Changing a minibinder against a ParB-like nuclease domain protein

The target is a ParB-like nuclease domain protein, or possibly one domain of it. Its site is mostly helical, with hydrophobic side chains lying among acidic and polar ones.

Target sequence: MKMYSVKALIDNALFYDAEALGLTREQLLLRKLSELSDEFMDSCQTLGIVSPICYDEEQNMIHEGCHRLIVAYMLGIEEIKGGTYLEIFNSDFLDMQDDLGLPLCQE

Starting binder, 89 residues: MKERFIKIGNIFIKIFYDDEERVEIALKALEEVLEENKEIFSKQKMLYVIAWYKKDYLNIFIFFFDKNGKLIVYHFDQYGNRIKPIKIQ

Backbone model:
Amino acid sequence: MKMYSVKALIDNALFYDAEALGLTREQLLLRKLSELSDEFMDSCQTLGIVSPICYDEEQNMIHEGCHRLIVAYMLGIEEIKGGTYLEIFNSDFLDMQDDLGLPLCQE
Amino acid sequence: MKERFIKIGNIFIKIFYDDEERVEIALKALEEVLEENKEIFSKQKMLYVIAWYKKDYLNIFIFFFDKNGKLIVYHFDQYGNRIKPIKIQ
């Protein structure tokens, strides 16, 4: 897995959810901002962004983690960890989620 | 969170909030954002989120899309002061 620039992803990446729903970038980002939960926001401010996003470098597409990316950008976090679904599945982050006791993701 | 839609001049503002008192602080913080971005706001619809509370702290986020469609975000504390970016762990 790699570290990616939050600003570069916000500015340039494709969002699977936008493509799937036929939404513009602005429509998707506004929807995701309106969906943010207080508990998830609290988690991100307390722990940072712990769970990696699912980002396909070849497609330049974020498949999962749009809320995490947006919160990272809102909080001024410069880099975010990302990888493919397989890379995330083979990592230790799933076990770490159980240990932290806060929501590390929002769908 | 509650939603409120307001208009200031030609600028449309959507506010997400859970406390009426904090809306006034967010509106004061907005003055700085408008002053710094005068060129953008003559033609742009502005949307703005008030984040909720973490243990008695209001976090105020003001955001909009610039003329190129890029998301610009400002972060303020509960007193209306700019906050520096949070460092990555």

The binder meets the site mainly through its strands. Its W52, F61, F63 and F65 cover target residues including L29, L30, L33, M41 and M74, and its L71 makes a backbone hydrogen bond to target Y73. All structures and outcomes are computed rather than measured, with each ranking reflecting how a structure prediction model rates that variant's interface.

The first variant, Y48F on strand 3, ranks lower than the start. The tyrosine has no stable contact with the target, yet removing its hydroxyl leaves the binder without a reliable placement. The contacts do not explain why.

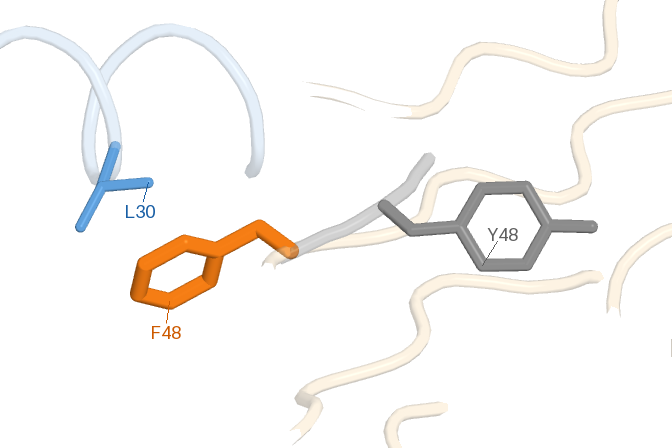
Y48F is shown near target L30, with the old side chain gray, the new one orange and the target blue. These views use one predicted model apiece and draw its polar contacts as dashes; a bond that most other predictions lack is treated as absent in the text.

K70D, V73G and H75L, all on strand 5, together rank lower. Beforehand, binder K70 rests against target D11, binder V73 against target Y73 and M74, and binder H75 grazes that methionine. The variant's position is uncertain. Aspartate may repel D11, and glycine may cost both packing and strand stability.

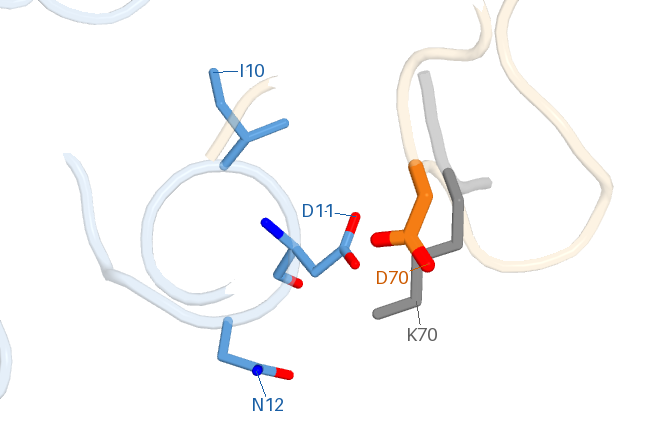
K70D is laid onto the earlier pose, beside target I10, D11 and N12.

With N59T, I72L and I86R, the design ranks lower. Binder N59 and I72 only brush target Q45 and Y73, respectively, while loop residue I86 shares a backbone hydrogen bond with target L75. Arginine could unsettle that loop, but no dependable complex emerges to support this.

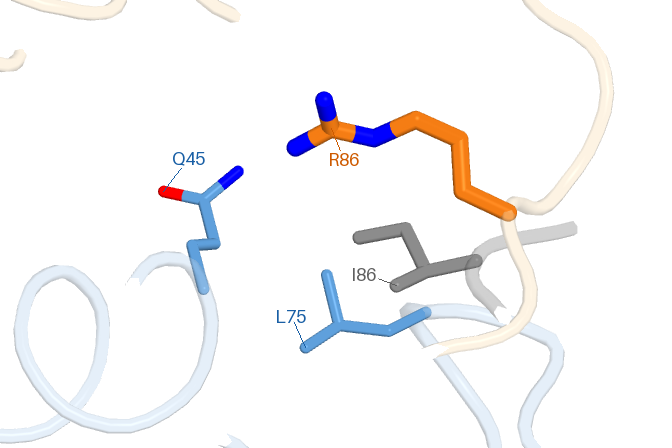
I86R appears with target Q45 and L75.

The combination of N59Y, F65Y and G69R ranks lower, so the start remains the running best. On strand 4, binder F65 lies against target E26, L29 and L30, whereas binder N59 and G69 scarcely reach target Q45 and R25. The new contacts are uncertain. A hydroxyl beside the leucines, or extra bulk at the edges, may fit poorly.

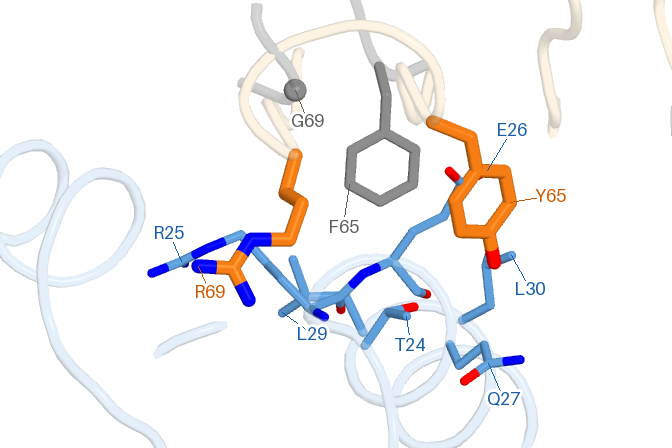
F65Y and G69R are laid onto the earlier pose, near target R25, E26, L29 and L30.

Y48F paired with A51L ranks far higher and becomes the running best. Neither strand 3 position had a stable contact before. Now F48 sits against target L30, a good hydrophobic match, and L51 grazes target D38. Binder M1 gains a backbone hydrogen bond with target S34 and contact with L36 and S37, while binder F61 leaves target M41. Since Y48F alone ranks lower, L51 may help seat the strand so that the ring can engage, though A51L is not tested alone.

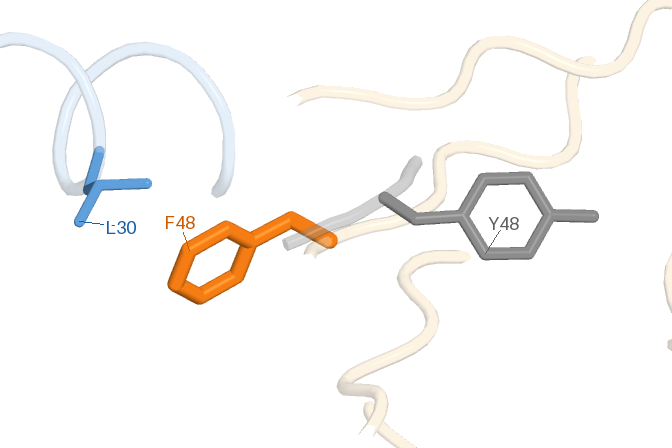
Y48F is shown with target L30.

Built on this design, F65Y, K70R and L71F rank far lower. In the running best, F65 covers target E26, L29 and L30, K70 touches target D11 and hydrogen bonds to N12, and L71 lies against target Y73. The variant cannot be placed reliably. Each change keeps much of the original chemistry but adds bulk, which suggests a tight fit here.

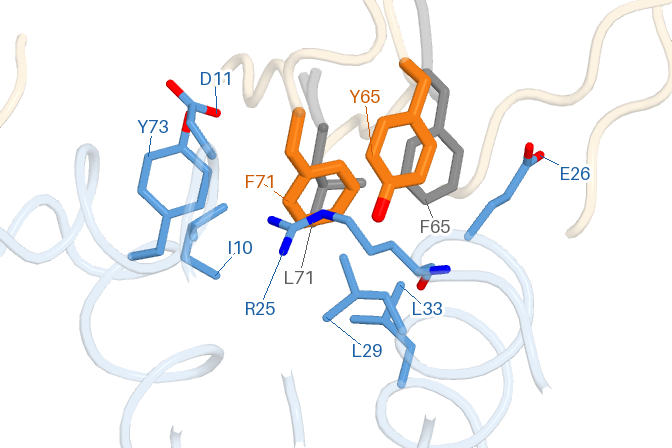
L71F and F65Y appear among target I10, E26, L29, L33 and Y73.

A variant carrying F48Y, L51R and F65N ranks far lower. Binder F48 and F65 both meet target L30 beforehand, and L51 skims target D38. Afterwards the arrangement is unresolved. More polar side chains probably cover the target's leucines poorly, although no single change can be blamed.

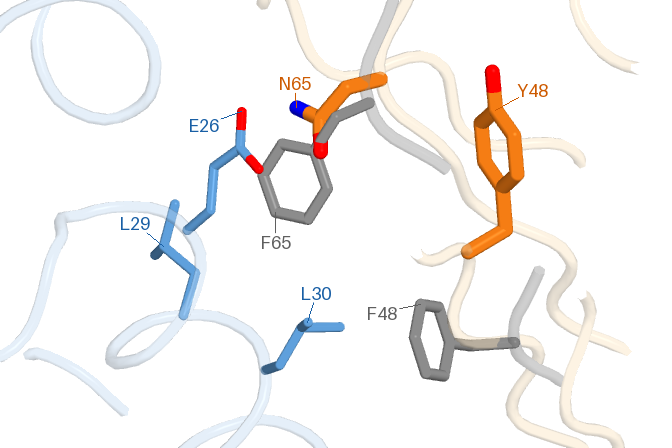
F65N and F48Y are laid onto the earlier pose, by target E26, L29 and L30.

K45P, in a binder loop, ranks higher and is carried forward. Neither side chain holds a contact with the target, and binder M1 loses its contact with target S37, so the interface offers no clear reason. Proline may stiffen the loop leading into strand 3.

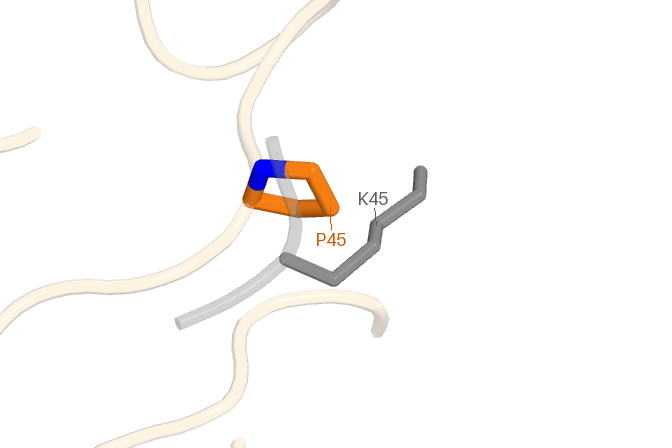
K45P is shown with no target residue near enough to draw.

Together, F61L, L71R and V73I rank far lower than the new running best. Binder F61 had rested on target M74, binder L71 on target I10 and Y73, and binder V73 on the same tyrosine. No trustworthy pose remains. A charge in this hydrophobic patch is a plausible cause, as is losing the ring at binder position 61.

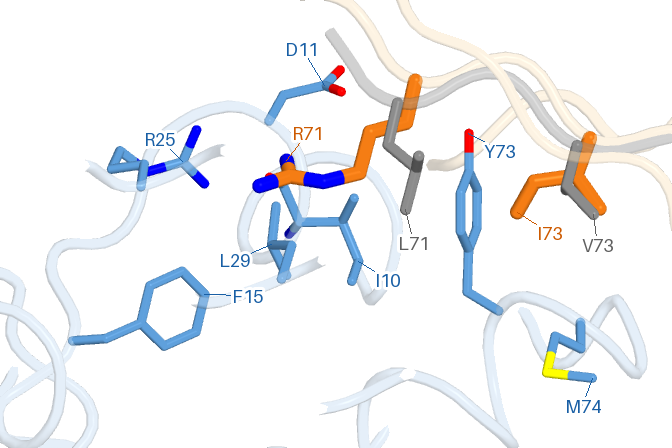
L71R and V73I are laid onto the earlier pose, near target I10, Y73 and M74.

R22K on helix 1 ranks far lower. The positive charge is preserved, and neither residue steadily touches the target, so the contacts leave this large drop unexplained.

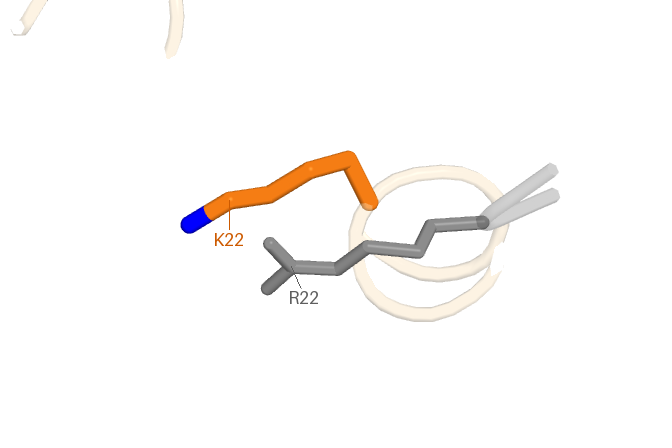
R22K appears with no target residue within drawing range.

The pair I8E and I62V, on strands 1 and 4, ranks lower. Neither position engages the target before or after. Any effect is presumably indirect, perhaps through the binder's own packing.

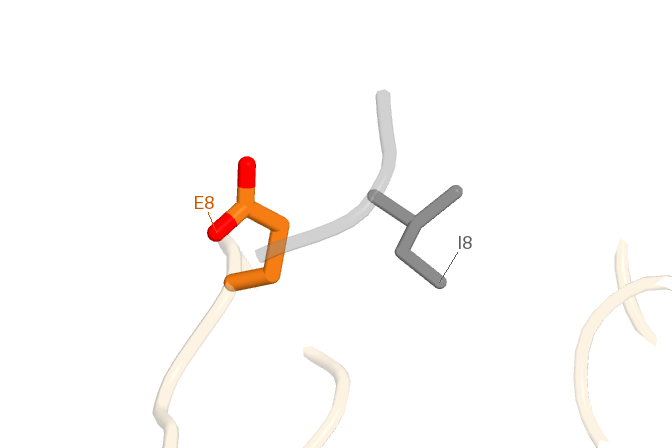
I8E is shown with the old binder laid onto the new pose and no target residue nearby.

With E3R, L51K and K87R, the design ranks far lower. K51 trades a glancing contact with target D38 for hydrogen bonds to the backbone of target L33, S34 and L36, while the arginines lose their predecessors' light contacts with target S34 and G76. The binder shifts, bringing its Y53 onto target D38, M41 and M74. Binder M1 releases target S34 and L36, and binder D18 leaves target S37. The new contacts apparently do not make up for the arrangement they displace.

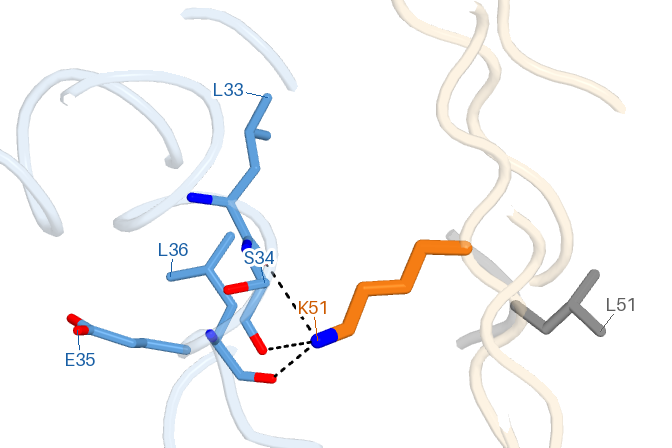
L51K is shown beside target L33, S34, E35 and L36.

Y53F, on strand 3, ranks far lower. Where tyrosine only brushes target D38 and D42, phenylalanine settles against target L36, S37, D38, M41 and M74. Binder M1 and D18 again lose their hold on target S34, L36 and S37. More contact at one position need not improve the whole interface.

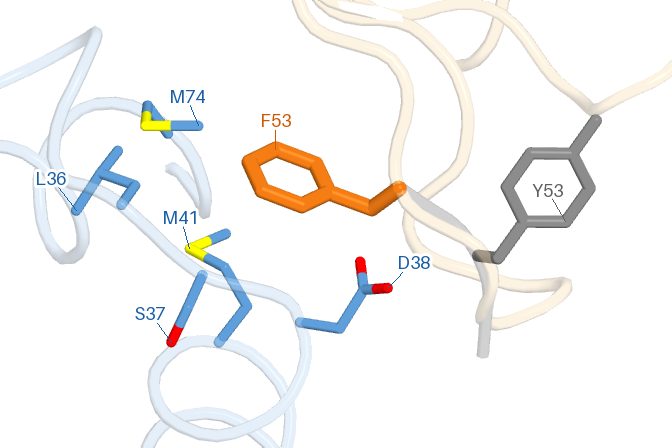
Y53F appears among target L36, S37, D38, M41 and M74.

M1L with F48Y ranks lower. At the binder's N-terminus, leucine keeps the backbone hydrogen bond with target S34 and still touches L36, but no longer bonds to it. Y48 still meets target L30, though its hydroxyl may suit that surface less well. Binder K54 gains a salt bridge with target D42, while binder W52 loses its hydrogen bond to that aspartate and binder D18 leaves target S37. The effects of the two changes cannot be separated.

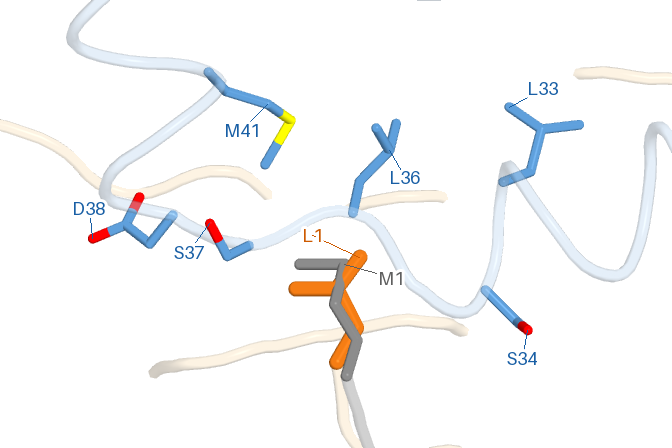
M1L is shown near target S34, L36, S37 and D38.

Combining I8E, Y53F and I62V gives a variant that ranks far higher and becomes the running best. None of the new side chains steadily contacts the target, so position 53 gives up its light touch on target D38 and D42. Instead the binder moves, and its K14 hydrogen bonds to the backbone of target S34 and L36, at a helix end where free carbonyls could suit lysine. Binder M1 switches from those residues to target D38, and binder F16 leaves S34. Both Y53F and the I8E and I62V pair rank lower separately on the same background, so the gain belongs to the combination, perhaps through a reshaping of the sheet.

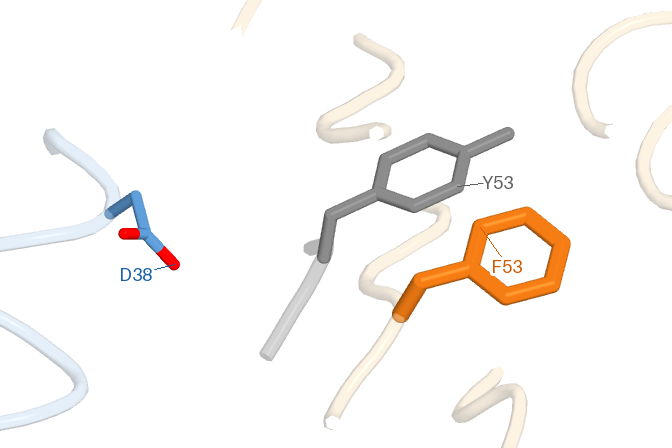
Y53F is shown with target D38.

F48A ranks far lower than this design. The phenylalanine spans target L30, L33 and S34, while alanine holds none of them. As the pose moves, binder M46 leaves target L30, and binder M1 and W52 lose their contacts with target D38. This single change suggests that the ring anchors the surrounding interface.

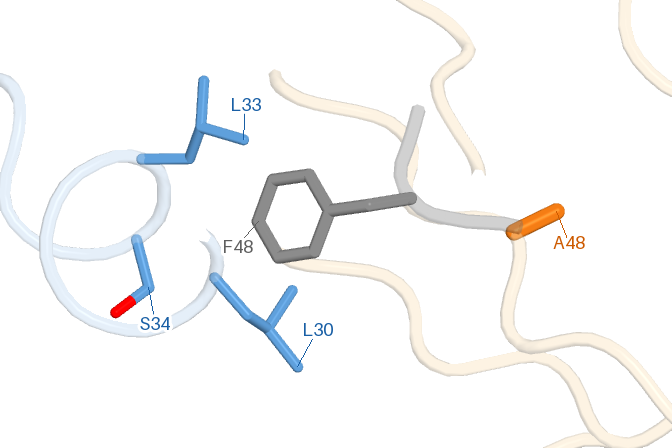
F48A appears beside target L30, L33 and S34.

F16N with K84D ranks far lower. On strand 2, F16 lies across target S37, D38 and M41, contacts that asparagine does not keep. Loop position 84 has no stable contact either way. The binder shifts and its L71 reaches target L33, but its K14 loses the bond to target L36, and its M1 and W52 lose target D38. The missing ring is the likelier cause, though an added negative charge may also matter against this acidic target.

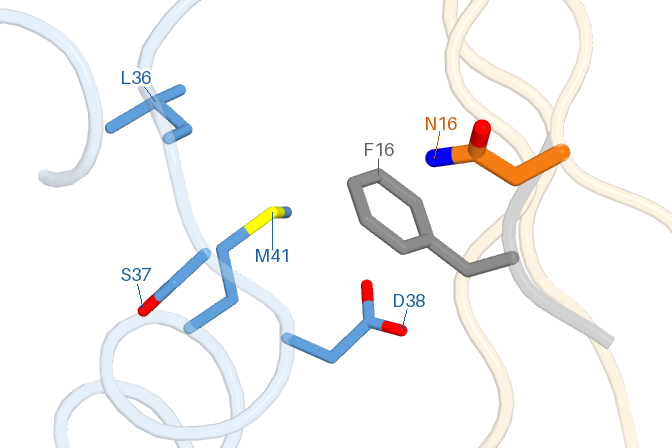
F16N is shown with target L36, S37, D38 and M41.

The overall best design carries I8E, K45P, Y48F, A51L, Y53F and I62V. It ranks far higher than the start, and its interface is predicted with confidence.

Final sequence: MKERFIKEGNIFIKIFYDDEERVEIALKALEEVLEENKEIFSKQPMLFVILWFKKDYLNIFVFFFDKNGKLIVYHFDQYGNRIKPIKIQ

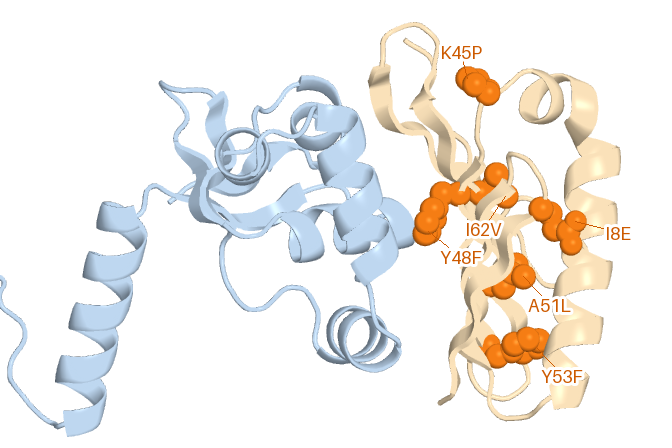
The final complex has the target in pale blue, the binder in pale orange and the side chains that differ from the start as orange spheres.

The predictions favor a binder sheet with a broad aromatic face. Binder F48 and F65 cover the area around target L30, binder F63 bridges target L33 and M74, and binder I50 and F61 also meet that methionine. Binder F16 and W52 lie over target M41, and aliphatic side chains at binder 71 and 73 rest on target Y73. Lysines supply polar contacts: binder K14 with the backbone of target S34 and L36, binder K54 with target D42 and Q45, and binder K70 with target D11 and N12. Away from firm contact, the predictions favor binder R22, P45 and L51, with E8, F53 and V62 as a set.

They disfavor removing the ring at binder 48 and, on the weaker evidence of combined changes, more polar residues at 16 or 65, positive charge at 51 or 71, and an acid at 70. A change that ranks lower alone can still be favored with the right partners.